# Nanobody variants against the endoribonuclease YbeY

The target was YbeY, an endoribonuclease from Actinomycetota, or possibly one domain of it. Every structure and outcome here was computed: a predicted complex decided each ranking, and nothing was assayed.

Target sequence: MIDVEVDNRSGVAVDAAAAVALARRVLAEEGIEQAELGIAFVGPDEIRALKAEHLGVDEATDVLSFPIDGRDELPEGVPRALGDVVVCPQVVGDEWRWPLVHGLLHLLGYGHGREMESRERALLGMTA

Starting nanobody (VHH): EVQLVESGGRLVRTGGSLRLSCAASGRTFYQVLVGWFRQAPGKEREVVAAIYTIVPRTWHADFVKGRFTISRDNAKNTVYLQMNSLKPEDTAVYYCAARTIDMRTEIRAEYWGQGTQVTVSS

A model of the two together, with the target as the first chain:
Amino acid sequence: MIDVEVDNRSGVAVDAAAAVALARRVLAEEGIEQAELGIAFVGPDEIRALKAEHLGVDEATDVLSFPIDGRDELPEGVPRALGDVVVCPQVVGDEWRWPLVHGLLHLLGYGHGREMESRERALLGMTA
Amino acid sequence: EVQLVESGGRLVRTGGSLRLSCAASGRTFYQVLVGWFRQAPGKEREVVAAIYTIVPRTWHADFVKGRFTISRDNAKNTVYLQMNSLKPEDTAVYYCAARTIDMRTEIRAEYWGQGTQVTVSS
Repeated sequence: MIDVEVDNRSGVAVDAAAAVALARRVLAEEGIEQAELGIAFVGPDEIRALKAEHLGVDEATDVLSFPIDGRDELPEGVPRALGDVVVCPQVVGDEWRWPLVHGLLHLLGYGHGREMESRERALLGMTA
Repeated sequence: EVQLVESGGRLVRTGGSLRLSCAASGRTFYQVLVGWFRQAPGKEREVVAAIYTIVPRTWHADFVKGRFTISRDNAKNTVYLQMNSLKPEDTAVYYCAARTIDMRTEIRAEYWGQGTQVTVSS
């Protein structure tokens, strides 16, 4: 069971149902059967503040990921908490799906590199 | 560096209430998930409740649902566990734990407090 919580505090409309559906599809393609995660859509000032607070870099960005459990082995009965993805729709415009996929792959343990880029292309190409 | 200090544990009667506090100091971006755990004598440590900080949400174990409530005061950087309708079975050392990640190095860290004793008498 995949439990996705969406919190839109960006001040602009976003299709939360589409974000949930995309997250469920990404997790299914990545072989995750049970997990919970959060997706926040936030404004430019907020994502800049989060980046400065958590990465020490004072600049706007399109996406931030806050991974927790990833694919780590968990004790029996403990639900998997993948963490949160934060997207700024004002930075990305209508193309928020790409940063969301990027952020979800980070929650799953991918680092920046060719493997992540290959997975991103495959997952986003399948939506066509 | 994150330091967690629990407080508020004490002796209470069955049916009583108690609020535990977990004060965090140090760099705040290291606290993406904060949880309360407990360990009774001779038993394994078990998760009681958790609170997420970026997308706010809470989770409570079934054995405490309706009785315990986790919450956060962002201004004080403090996480609380409100414990109502206490039972002798709730007697345990309660631990606060935080799970963080350094986003630049991708090093994960887990921090634990020293624990606070809760004793529920008949």

Numbering is sequential along each chain and follows no antibody scheme.

The starting design engaged the target with all three CDR loops. In CDR1, V32 lay against target F66 and I68, and L33 also met I68. In CDR2, I54 and V55 rested on the target's strands, R57 formed salt bridges with target E36 and D84, and W59 covered target P79. In CDR3, I101 touched target P67, M103 and R104 met the target's helical L55, and R99 and R108 paired with target loop residues D69 and D72, respectively.

Each mutant was made from, and compared with, the parent, meaning the best design so far. All edits were to the nanobody.

## 1. M103I

M103I ranked level with the parent and was not kept. The branched isoleucine retained methionine's contact with target L55 and added one with F66, without an evident benefit.

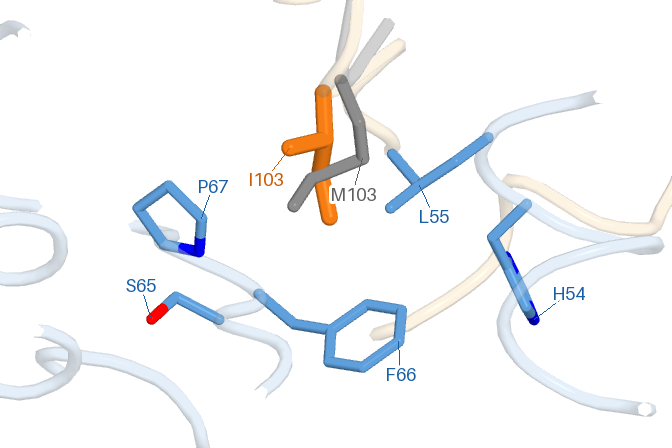
M103I near target L55 and F66, with the old side chain gray, the new one orange and target residues blue. Only one of the repeated predictions is pictured each time, with dashes for its possible hydrogen bonds; the text goes by what most predictions agree on, which may be fewer bonds.

## 2. V32L

V32L left predicted affinity about unchanged, so the parent stayed. Leucine is one carbon larger than valine, but it lay against the same hydrophobic pair, target F66 and I68.

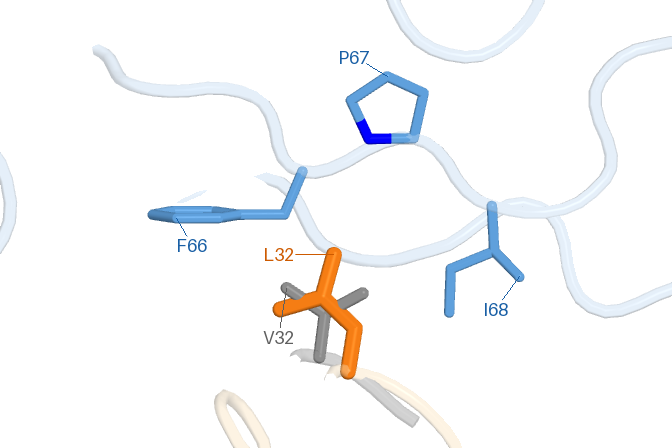
V32L beside target F66, P67 and I68.

## 3. L33R

L33R came out ahead in the prediction and became the parent. Arginine preserved leucine's contact with target I68 and added a salt bridge to D69. That charge pair probably outweighed the losses in CDR2, where Y52 let go of target E36 and I54 lost a backbone hydrogen bond to target R9.

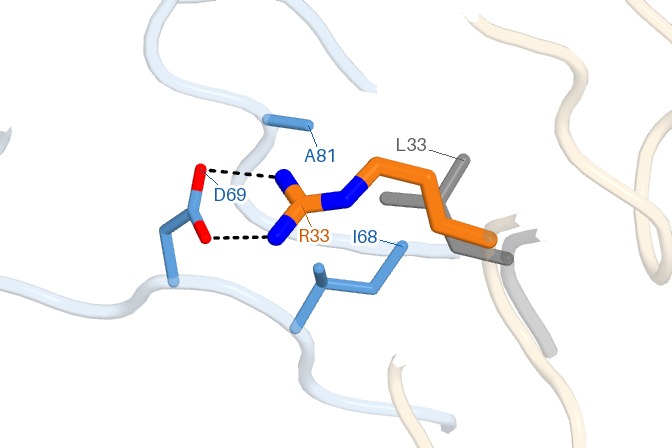
L33R with target I68, D69 and A81.

## 4. I54R+R57L

I54R+R57L ranked far worse and was dropped. In the parent, I54 sat against target F66 and D84, while R57 touched target E5 and bridged to E36 and D84. The mutant could not be placed reliably, leaving its contacts unknown. Either putting a charge beside the phenylalanine or removing the acids' partner could have been responsible.

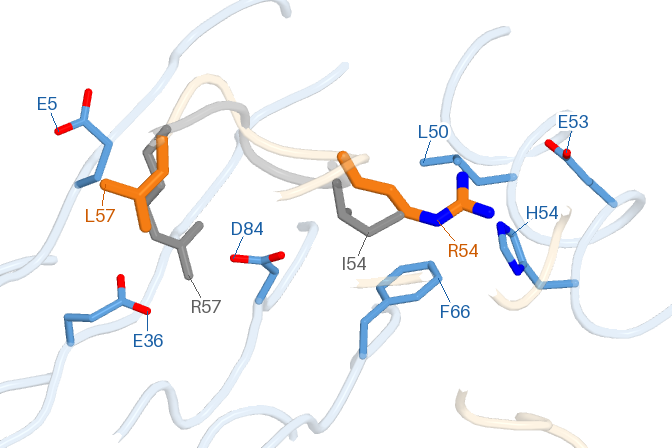
I54R+R57L laid onto the parent's pose, near target E5, E36, F66 and D84.

## 5. I54Y

With I54Y, predicted affinity decreased, and isoleucine was retained. Tyrosine reached L50 on a target helix but gave up F66 and D84, suggesting that the ring fitted poorly where isoleucine had met the strands.

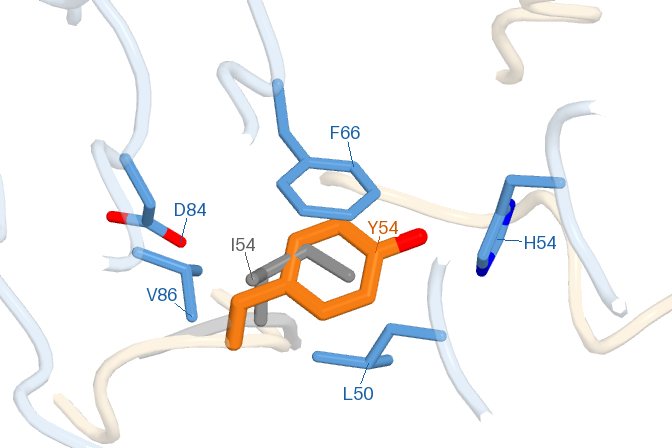
I54Y among target L50, F66 and D84.

## 6. I101Y

I101Y was far superior by the score and joined R33 in the parent. Isoleucine had touched only target P67, whereas tyrosine met both F66 and P67. Aromatic rings pack well against proline and phenylalanine, which may explain the gain despite the loss of a salt bridge that the parent's R99 had made with target D72.

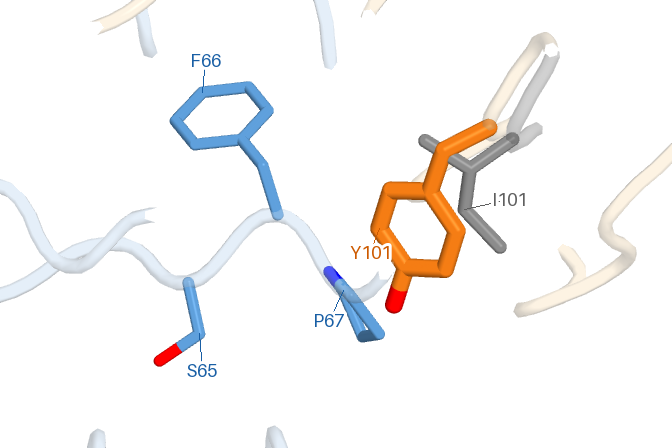
I101Y beside target S65, F66 and P67.

## 7. R99K

R99K made no clear difference to the ranking and was set aside. Lysine formed the same salt bridge with target D69, so either positive side chain appeared adequate.

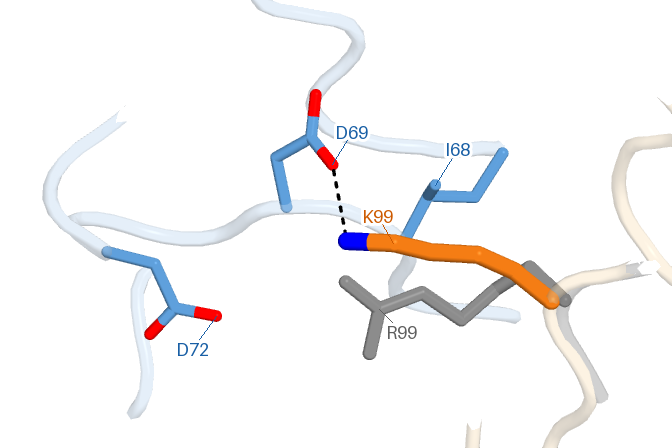
R99K with target I68, D69 and D72.

## 8. R33F+R108N

R33F+R108N came out far behind in the prediction and was rejected. F33 lost the salt bridge to target D69 and only grazed I68. R108 had lain along target P67 and I68, hydrogen-bonded to the backbone of I68 and D69, and paired with D72; N108 made just a hydrogen bond to the target's P67 backbone. Nanobody Y30 gained contact with target H54. Taking both arginines from the acidic loop probably caused the drop, though their shares could not be separated.

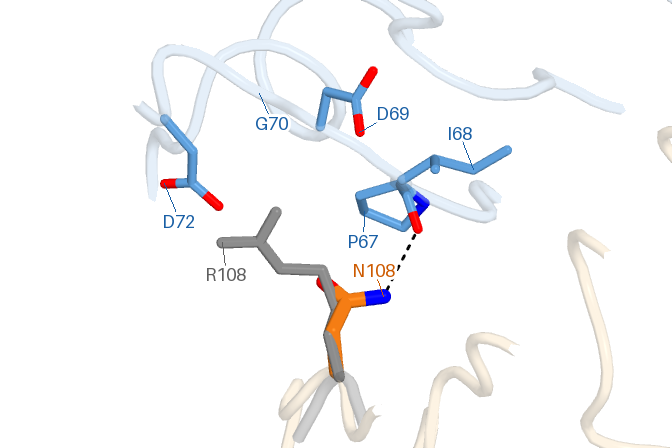
The R108N edit beside target P67, I68, D69 and D72.

## 9. R33V

R33V was inferior by the score, so arginine stayed. Valine still touched target I68 but could not pair with D69. Like the earlier comparison with leucine, this suggested that position 33 benefited from charge as well as packing.

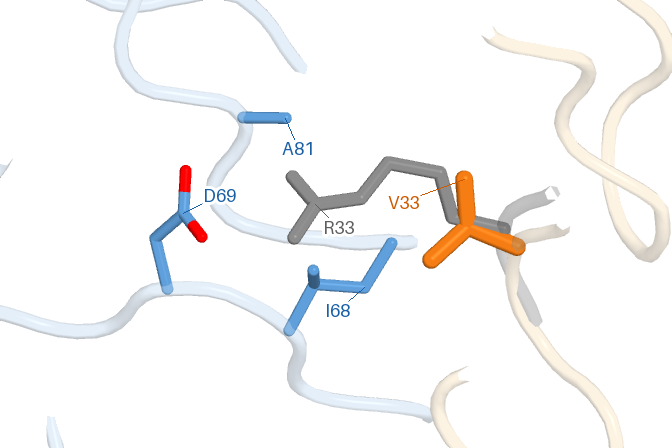
R33V near target I68, D69 and A81.

## 10. W59L

W59L ranked worse and was not carried forward. Tryptophan had covered target P79, which leucine scarcely reached, and the nanobody's framework residue V47 lost contact with target V78. This loop seemed to favor the broad indole surface.

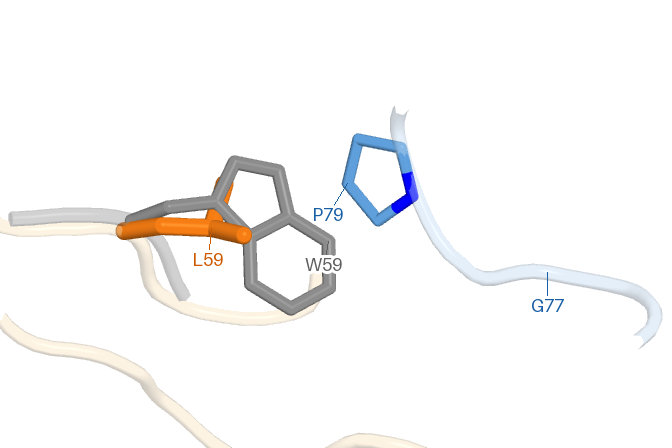
W59L beside target G77 and P79.

## 11. V55K

Predicted affinity decreased sharply with V55K, and the parent stood. Valine had nestled against target G38, I39, A40 and D84, with a backbone hydrogen bond to D84. Lysine reached target E5, V6 and D7 and formed a salt bridge with E5, but lost I39, A40 and the hydrogen bond. Elsewhere, nanobody R57 left target E5, and R99 regained target D72. The new charge pairs apparently could not replace valine's close fit.

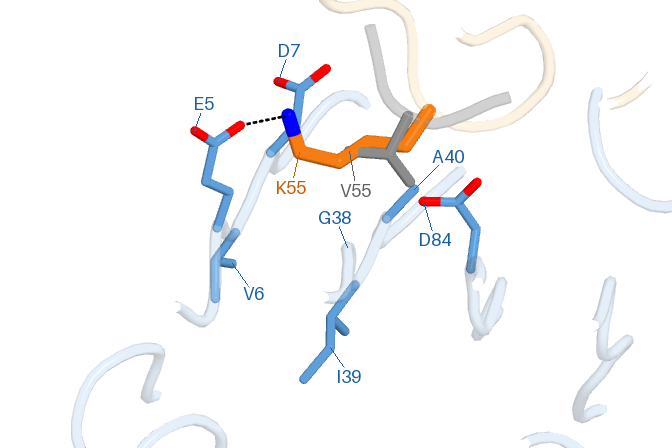
V55K among target E5, D7, G38, I39, A40 and D84.

## 12. M103S

M103S came out behind in the prediction and was discarded. In this parent, methionine spanned target H54 and L55 on a helix and L64 and F66 on a strand. Serine kept only the helix contacts. Since isoleucine had been tolerated earlier, hydrophobic bulk probably mattered more than methionine itself.

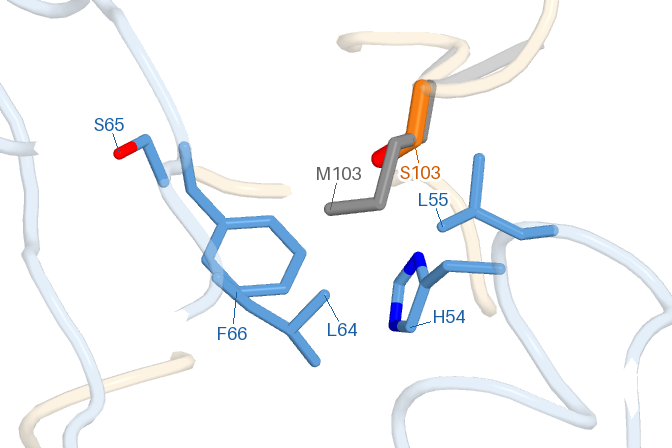
M103S with target H54, L55, L64 and F66.

## 13. Y30S+V32L

Y30S+V32L ranked better, and both edits entered the parent. Y30 had only brushed target H54, and S30 made no stable contact. L32 met target F66 and I68, as valine had. Elsewhere, nanobody V55 gained target E5, R99 gained target I68 and a salt bridge to D72, and Y101 lost target F66.

The contacts at the edited positions did not explain the improvement. V32L alone had been neutral, but in a different parent, so neither edit could be given the credit.

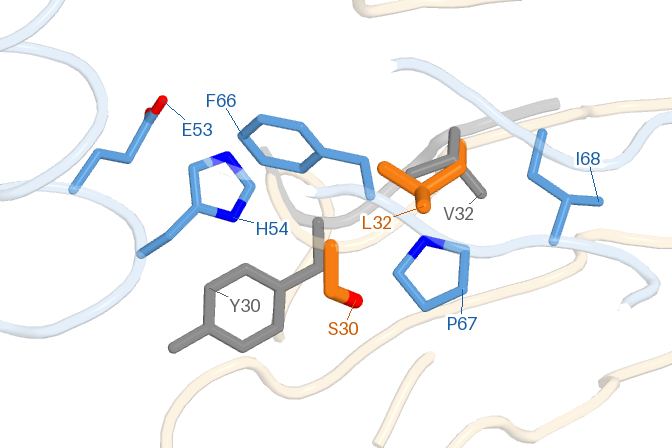
Y30S+V32L near target E53, H54, F66 and I68.

## 14. F29Q

F29Q roughly tied with the parent in the prediction and was not adopted. Phenylalanine had touched target E53 and H54, while glutamine kept only E53, implying that the histidine contact contributed little here.

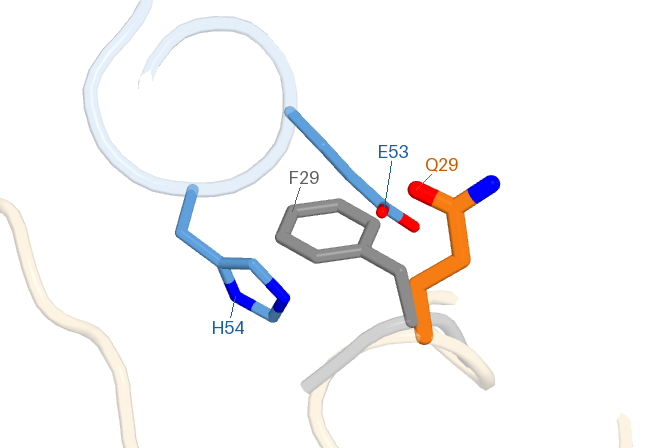
F29Q beside target E53 and H54.

## 15. R99K

On this later parent, R99K again ranked about the same, and arginine remained. Lysine held on to target I68 and D69 but lost the salt bridge to D72, which therefore seemed dispensable at this position.

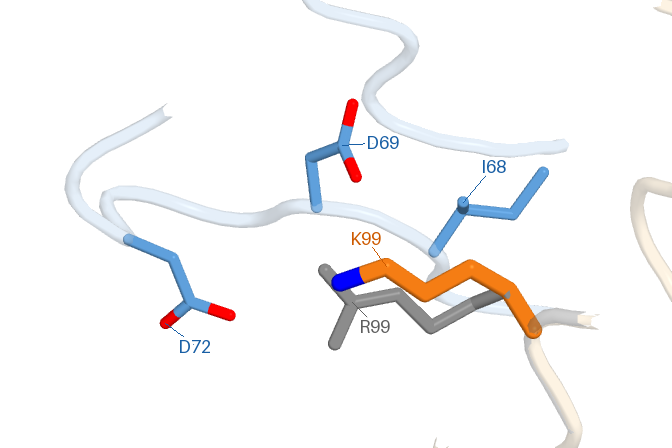
R99K in the later parent, with target I68, D69 and D72.

## 16. F29Y

F29Y was comparable by the score and was not kept. Tyrosine lay against target E53 and H54 as phenylalanine had, and its hydroxyl brought no new interaction.

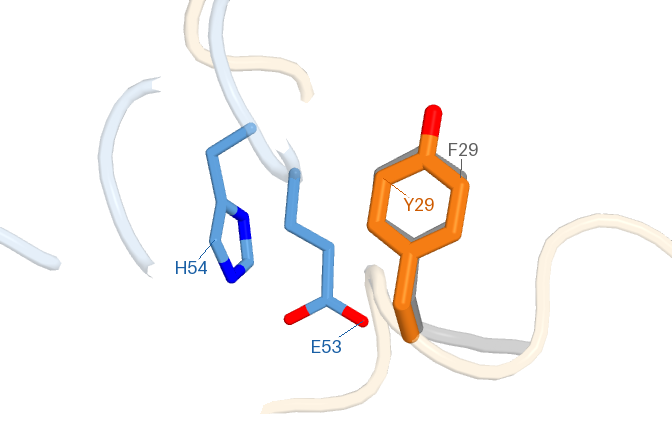
F29Y next to target E53 and H54.

## The best design

The best design carried Y30S+V32L+L33R+I101Y. It ranked far better than the start, and its interface was predicted with confidence.

Final sequence: EVQLVESGGRLVRTGGSLRLSCAASGRTFSQLRVGWFRQAPGKEREVVAAIYTIVPRTWHADFVKGRFTISRDNAKNTVYLQMNSLKPEDTAVYYCAARTYDMRTEIRAEYWGQGTQVTVSS

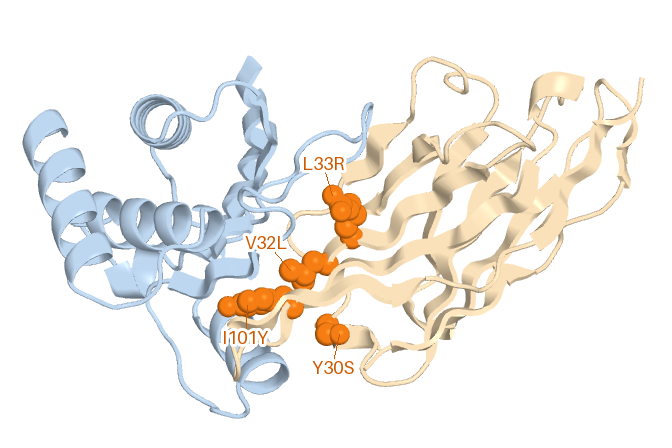
The final complex, with the target pale blue, the nanobody pale orange and side chains that differ from the start as orange spheres.

## What this target wants from a binder

The predictions favored positive side chains facing the target's acidic loop at D69 and D72. Arginine at nanobody position 33 outranked leucine and valine, and position 99 accepted arginine or lysine. Nanobody R108 contacted this loop extensively and R57 paired with target E36 and D84, although each was replaced only in a double mutant.

Around target F66, P67 and I68, the predictions favored hydrophobic packing: tyrosine at nanobody position 101, valine or leucine at 32, isoleucine at 54, and methionine or isoleucine at 103. Compact V55 suited the target's strand surface at G38 to A40, and broad W59 suited target P79. Nanobody position 29 tolerated both replacements, and position 30 did not need a ring.

By these predictions, the changes to avoid were lysine at 55, a bulky tyrosine at 54, smaller side chains such as leucine at 59 or serine at 103, and uncharged replacements for the arginines facing the target's acids. Added positive charge helped at 33, where the residue kept its packing, and hurt at 55, where it lost much of its original fit.